# Reading substitutions in a minibinder against RusA

The target is the crossover junction endodeoxyribonuclease RusA.

Target sequence: MSNPITFILPFPPSVNTYWRHVGKKTLISEKGRKFRANAIAAVYEQLRKRPKAITEHVSVTVKMYPPSKRRMDIDNYLKAPFDALTYAGVWSDDVQVRRAIIEWCEVVKGGRFEIEIHPLNTEGGKSA

Starting minibinder, 67 residues: QIYGEPGIFVFDEDDKGDLTVIKIIKLKEATLEEVKKIIKEALEKYKDKKLNFSFFANGNHYEIDVN

This is the structural model for those sequences.
Amino acid sequence: MSNPITFILPFPPSVNTYWRHVGKKTLISEKGRKFRANAIAAVYEQLRKRPKAITEHVSVTVKMYPPSKRRMDIDNYLKAPFDALTYAGVWSDDVQVRRAIIEWCEVVKGGRFEIEIHPLNTEGGKSA
Amino acid sequence: QIYGEPGIFVFDEDDKGDLTVIKIIKLKEATLEEVKKIIKEALEKYKDKKLNFSFFANGNHYEIDVN
Repeated sequence: MSNPITFILPFPPSVNTYWRHVGKKTLISEKGRKFRANAIAAVYEQLRKRPKAITEHVSVTVKMYPPSKRRMDIDNYLKAPFDALTYAGVWSDDVQVRRAIIEWCEVVKGGRFEIEIHPLNTEGGKSA
Repeated sequence: QIYGEPGIFVFDEDDKGDLTVIKIIKLKEATLEEVKKIIKEALEKYKDKKLNFSFFANGNHYEIDVN
């Protein structure tokens, strides 16, 4: 019944560059802000509408196409895109993600982040 | 496509509050005057619609509600 929702986003910054630390404060960096804005624009363009937030729990499948062969820890590249999807209104809170399958794929120029979002069966849902 | 470039999304809002993209306008430069001009033109062109705007420039995202 529910169709998966797919987005192609720019390759995200590492969580370590998504934020910047100024004294005791943690703020989104300029690089983080640019990524988030570009991700939101990608969502609007690909959906052709402002998203209506998914309120169910979700399972996600993520394909990360790195921009180079440089060593990168995959878990450092998830916070930025999940934050951007929350900010874009795709879901209400990334706590809704209950299962994530994430893999590195081949190197592509500029990198790419692909996500497929599967709403999970709700507790009140009925089978056909 | 406006990724990394200034641009405006124009949305048509239906009775349920759902927003559908009806126009995407790419900008060479994002000045307040240029944005105001585009909003005014859209309001005149789509006067039978309830519009909302999303504006992207310089790593920022802005929402503009003209209602």

Every structure and every change in binding below comes from computation, not from measurement.

## G59Q/E63Y

Would G59Q/E63Y help or hurt the interaction with the target? It is predicted to hurt, so the starting design remains the incumbent, the best so far.

The binder's loop residue G59 grazes target R33, K34 and A37, while its E63, on strand 4, hydrogen-bonds to target Y44 and forms a salt bridge with R50. Tyrosine gives up that charge, and glutamine adds bulk near the target's helix. Either could matter, but the mutant has no reliable placement to inspect.

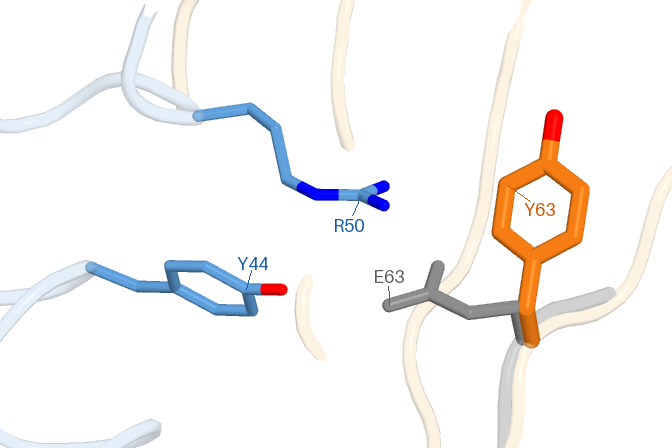
E63Y, laid onto the earlier design's pose, near target Y44 and R50, with the old side chain gray, the new one orange and target residues blue. The close-ups each come from a single predicted structure, whose polar contacts are dashed; the text counts only contacts that most of the models share.

## L19D/V21Y

Which binds more strongly, L19D/V21Y or the incumbent? The incumbent, by prediction.

Both positions lie on binder strand 2, which pairs with a target loop through backbone hydrogen bonds: L19 with target R50, and V21 with target R48. The mutant's binding mode is uncertain. Aspartate is a poor strand former and tyrosine is much larger than valine, so either might upset the pairing.

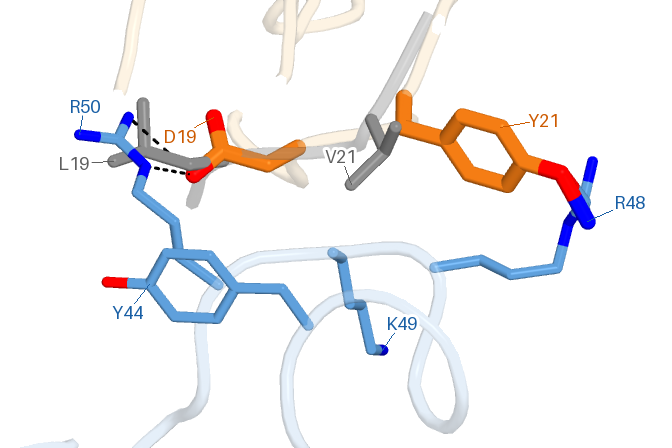
L19D and V21Y with target Y44, R48, K49 and R50.

## I2Y/V21Y/S54V

Does I2Y/V21Y/S54V help, hurt or do nothing? It hurts predicted binding badly.

Binder I2, in a loop, only brushes target A41 and E45. V21 rests against target R48 and K49, and S54, on strand 3, against target Y44. All these side chains grow, and the model cannot place the mutant convincingly. Crowding is plausible, though no single substitution can be blamed.

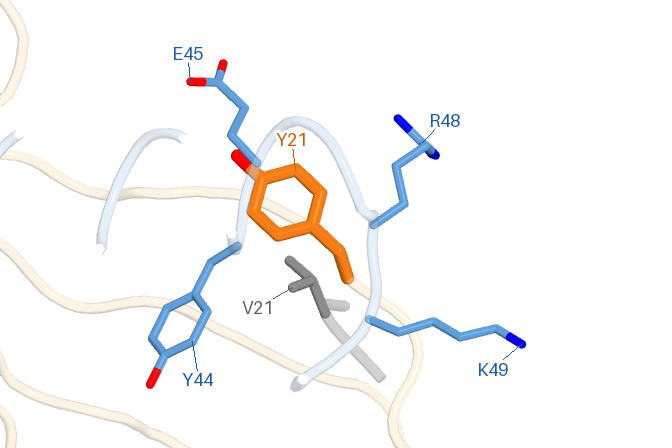
V21Y with target Y44, E45, R48 and K49.

## Q1R/V21D

Would you regret ordering Q1R/V21D? Probably, since predicted binding gets much worse.

The binder's terminal Q1 lies against target E45 and hydrogen-bonds to it through the backbone. Arginine there, and aspartate near target R48 and K49, look like sensible charge matches, yet no dependable complex emerges. Valine's shape and strand preference may be worth more than a complementary charge.

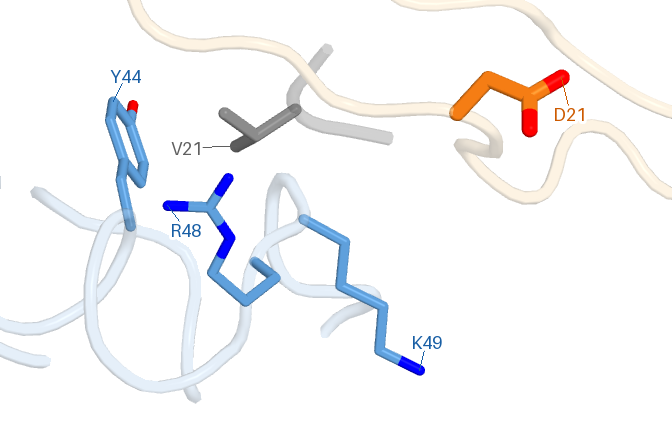
V21D, laid onto the earlier design's pose, near target Y44, R48 and K49.

## L19S/N60F

Would L19S/N60F disrupt binding? No, it greatly enhances predicted binding, and this mutant becomes the incumbent.

Binder S19 keeps leucine's backbone pairing and contact with target R50, and binder N52 and S54 now hydrogen-bond to that arginine too. The smaller side chain may give R50 room to reach them. On strand 4, N60 only skimmed target R33 and A37, whereas F60 settles against R33, as aromatic rings often do with arginine. The two substitutions' shares cannot be separated.

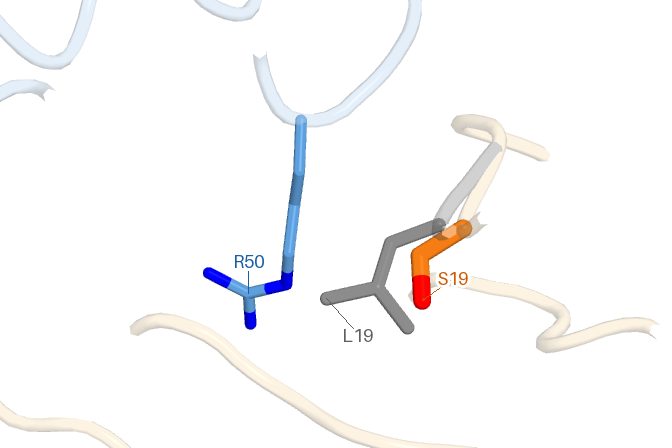
L19S beside target R50.

## D18N/I24T

Is binding up, down or flat after D18N/I24T? Flat, in the prediction, so the incumbent stays.

On binder strand 2, D18 trades its salt bridge with target K52 for a hydrogen bond from N18. Position 24 hardly reaches target E45 and R48 as either isoleucine or threonine. A neutral polar partner seems enough for K52.

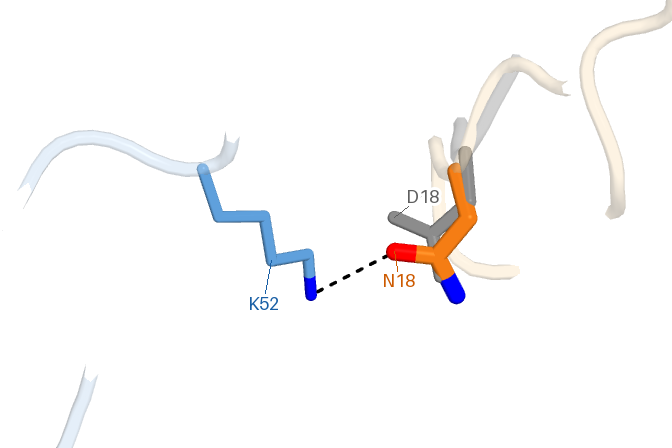
D18N beside target K52.

## D15E/E63H

Would D15E/E63H help or hurt? It is predicted to help, and both substitutions are carried forward.

Binder loop position 15 has no lasting target contact before or after. H63 gives up glutamate's salt bridge and its bond to target Y44, but lies against target R50 and hydrogen-bonds to it. Binder F53 gains a backbone hydrogen bond to R50 and I2 meets target A41, while binder H61 leaves target I40. The gain may reflect this wider resettling more than histidine itself.

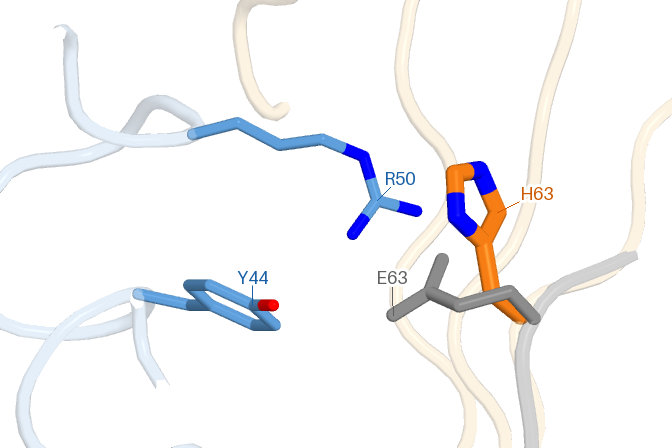
E63H with target Y44 and R50.

## V21R/F56Y

How does V21R/F56Y rank against the incumbent? The incumbent is predicted to bind far more strongly.

Binder F56, on strand 3, covers a largely nonpolar helical patch made of target A37, I40, A41 and Y44, where a hydroxyl could be hard to bury. Arginine at binder position 21 would bring positive charge toward target R48. Both explanations are inferences, since the mutant's position on the target is unresolved.

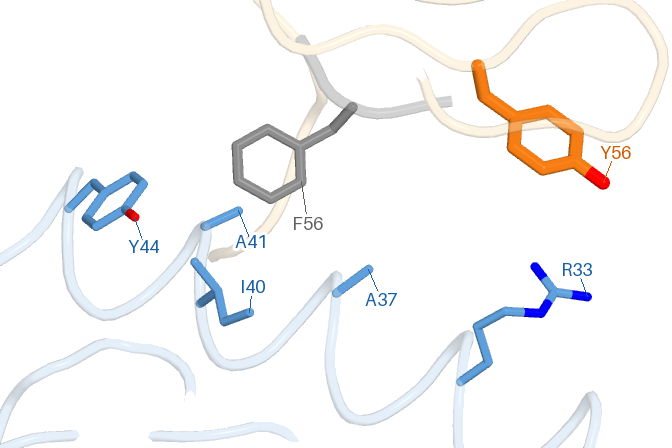
F56Y, laid onto the earlier design's pose, near target R33, A37, I40, A41 and Y44.

## F11D/V21D/H61L

Is F11D/V21D/H61L helpful, harmful or neutral? Very harmful to predicted binding.

Binder F11, on strand 1, lies against target Y44, K49 and R50, and binder H61, on strand 4, also touches Y44. The mutant removes both rings along with the valine beside target R48, and yields no trustworthy arrangement. Aspartates probably cannot replace that nonpolar surface, even beside a basic loop.

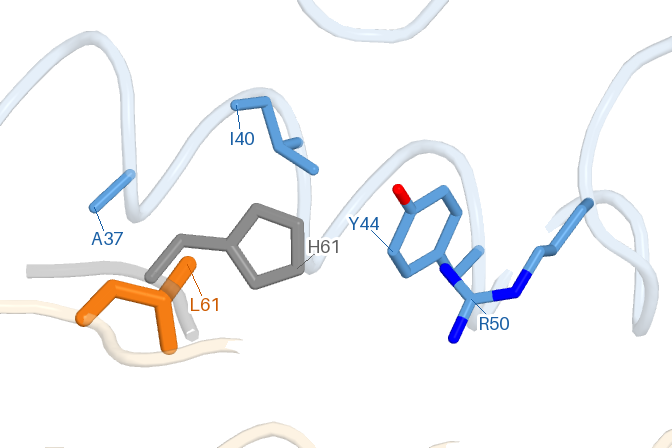
H61L, laid onto the earlier design's pose, near target A37, I40, Y44 and R50.

## D18N/S54G

Is D18N/S54G an order you would regret? Very likely, as modelled binding falls sharply.

Binder N18 again hydrogen-bonds to target K52, a swap tolerated earlier, so suspicion falls on S54G. Glycine loses serine's contact with target Y44 and its hydrogen bond to R50. Backbone bonds from binder F53 to target R50 and from binder G59 to target R33 also vanish. New contacts from binder H61 and a salt bridge from binder D65 to R50 apparently fail to compensate.

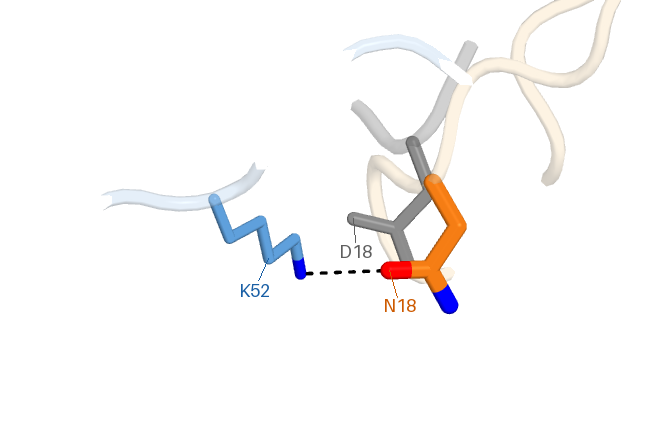
D18N next to target K52.

## Y3F/G7R/H63E

Would Y3F/G7R/H63E disrupt the interaction? No, it strengthens predicted binding, and the mutant takes over as incumbent.

Binder Y3, in a loop, touches only target P10. Without the hydroxyl, F3 nestles among target I8, L9, P10 and A42, a nonpolar patch that should suit it. On strand 1, R7 forms a salt bridge with target E45 where glycine made no steady contact, and E63 restores its salt bridge with target R50. Binder H61 regains target I40, while binder Q1, I2 and G4 lose contacts with the helix.

Position 63 has now changed in both directions within improved mutants, so neither glutamate nor histidine is established as the better choice.

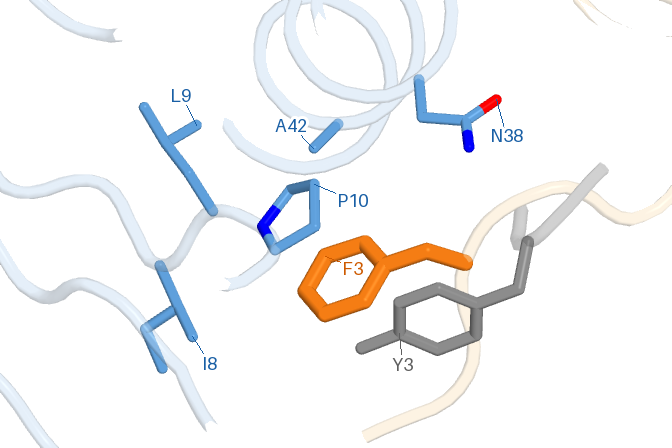
Y3F with target I8, L9, P10, N38 and A42.

## F3L/S19Y/V21A

Up, down or flat after F3L/S19Y/V21A? Predicted binding is far down.

Binder L3 leaves the patch that phenylalanine filled and merely grazes target N38 and E45. Binder Y19 and A21 preserve the backbone pairing with target R50 and R48, but binder T20 loses target K49 and S54 loses its hydrogen bond to R50. Binder N58 gains a backbone bond to target R33. Intact strand pairing is evidently not enough, and the emptied patch is one likely cost.

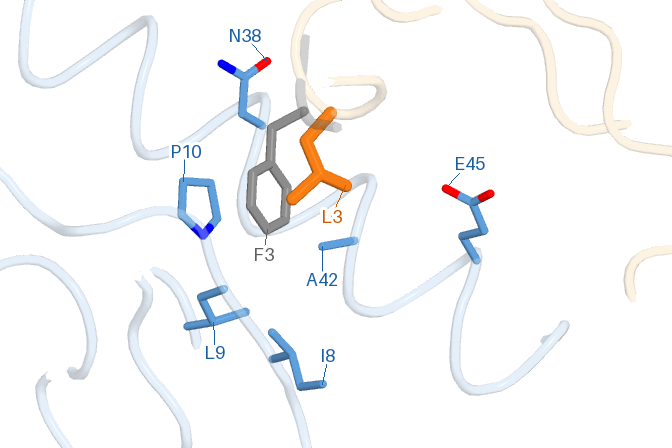
F3L with target I8, L9, P10, N38, A42 and E45.

## S54V/G59D

Would S54V/G59D help or hurt? It hurts greatly in the model.

Binder V54 still touches target Y44 but has no hydroxyl for R50, and binder N52 loses its bond to R50 as well. Binder D59 replaces glycine's backbone bond to target R33 with a salt bridge and contacts K34, but it sits near the like-charged target E30. Binder F60 and H61 lose target R33 and I40. The new salt bridge seems a poor trade for those losses.

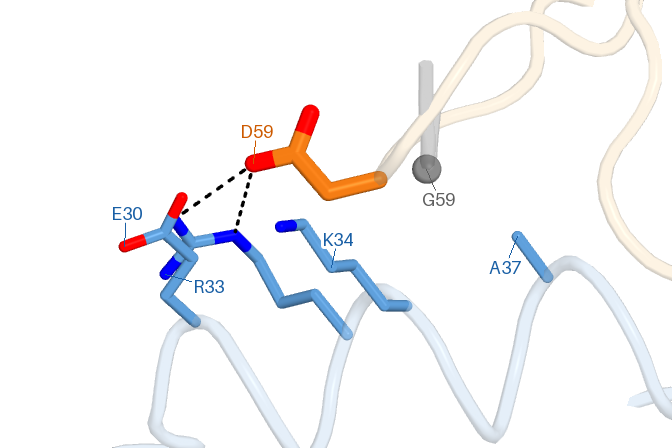
G59D among target E30, R33, K34 and A37.

## Q1N/N58V

Which is stronger, Q1N/N58V or the incumbent? The incumbent, by a wide predicted margin.

Binder Q1 touches target I8, and loop residue N58 skims target R33 and K34. Neither replacement keeps a steady contact, and binder G59 and F60 both let go of R33. Asparagine can adopt turn conformations that valine resists, so the substitution may reshape the loop that presents them.

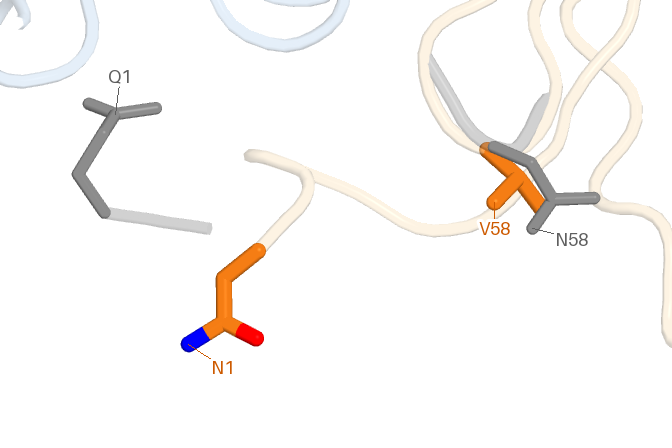
Q1N and N58V, with the old binder laid onto the new pose and no target residue close enough to draw.

## Q1E/F60V

Does Q1E/F60V help, hurt or leave things alone? It hurts computed binding severely.

Binder E1 loses the contact with target I8. Binder V60 only brushes target A37, whereas the phenylalanine ring lay against R33. Valine is probably too short to do that job, although both losses could contribute.

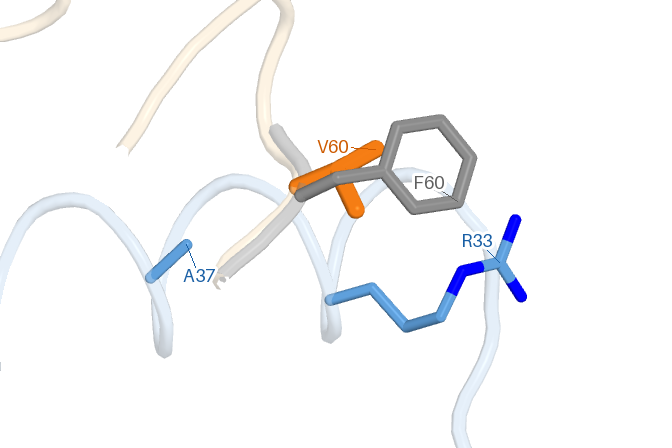
F60V with target R33 and A37.

## G4A/F9H/D18P

Would ordering G4A/F9H/D18P be cause for regret? Probably, because predicted binding is much weaker.

Binder loop position 4 stays marginal beside target N38. On strand 1, H9 keeps phenylalanine's contacts with target A41, Y44 and E45, and adds a hydrogen bond to E45. But binder P18 loses the salt bridge to target K52, and binder F3 slips off target I8 and L9. Proline may distort strand 2, though the contacts do not reveal which substitution moves F3.

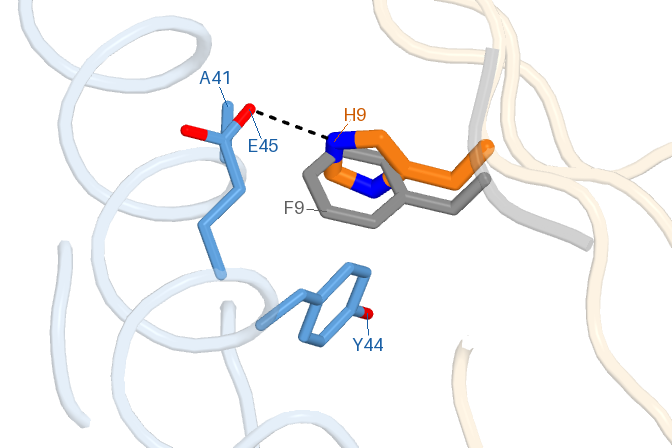
F9H with target A41, Y44 and E45.

## Q1K/F11W

Would Q1K/F11W disrupt binding? No, predicted binding looks undisturbed, and the incumbent is retained.

Binder W11 covers target Y44, K49 and R50 just as phenylalanine does, though binder T20 loses K49. Binder K1 gives up target I8 at no evident cost. That suggests the earlier Q1N/N58V and Q1E/F60V losses arise mainly at binder positions 58 and 60.

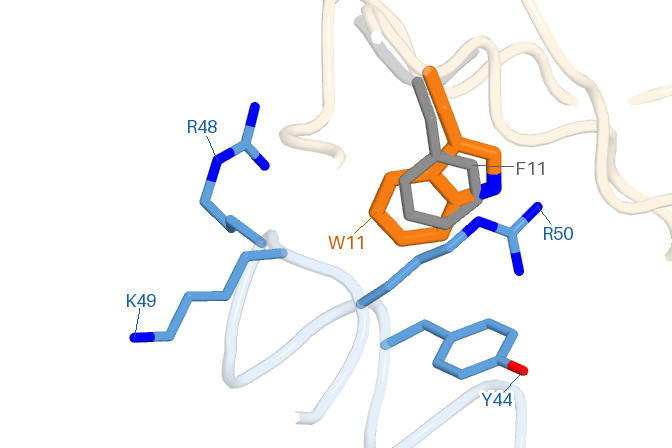
F11W with target Y44, R48, K49 and R50.

## The resulting design

The best design carries Y3F/G7R/D15E/L19S/N60F, with position 63 back at glutamate. It is predicted to bind far better than the start, with a confidently modelled interface.

Final sequence: QIFGEPRIFVFDEDEKGDSTVIKIIKLKEATLEEVKKIIKEALEKYKDKKLNFSFFANGFHYEIDVN

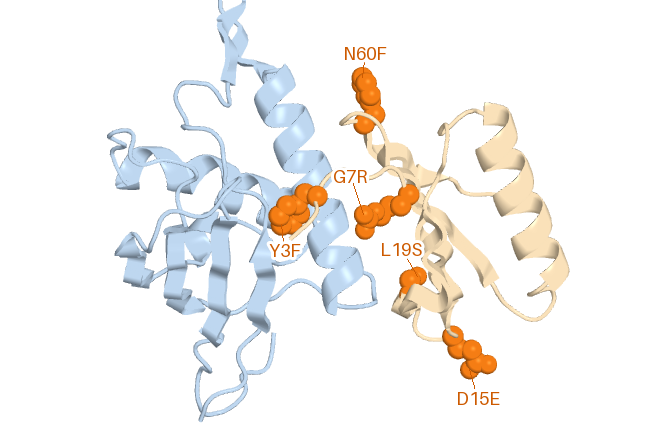
The whole final complex, with the target pale blue, the binder pale orange and side chains that differ from the start as orange spheres.

## What RusA wants from a binder

The predictions favor aromatic coverage of the target's helix and neighboring surfaces. Binder F3 covers target I8, L9, P10 and A42, binder F9 and F56 cover the face around target A41 and Y44, and binder F60 meets target R33. Binder position 11 accepts phenylalanine or tryptophan.

They also favor backbone pairing with target R48 and R50, with serine at binder position 19 and valine at 21. Target R50 takes polar partners: binder N52, S54 and either glutamate or histidine at 63. Binder R7 complements target E45, and aspartate or asparagine at binder position 18 serves target K52.

The changes to avoid are replacing binder V21 or S54, shrinking the aromatic residues, and altering the N58–G59 loop. Nearby opposite charge is not sufficient reason to introduce an acid. Because every mutant combines substitutions, these preferences are inferred from recurring patterns in the predictions.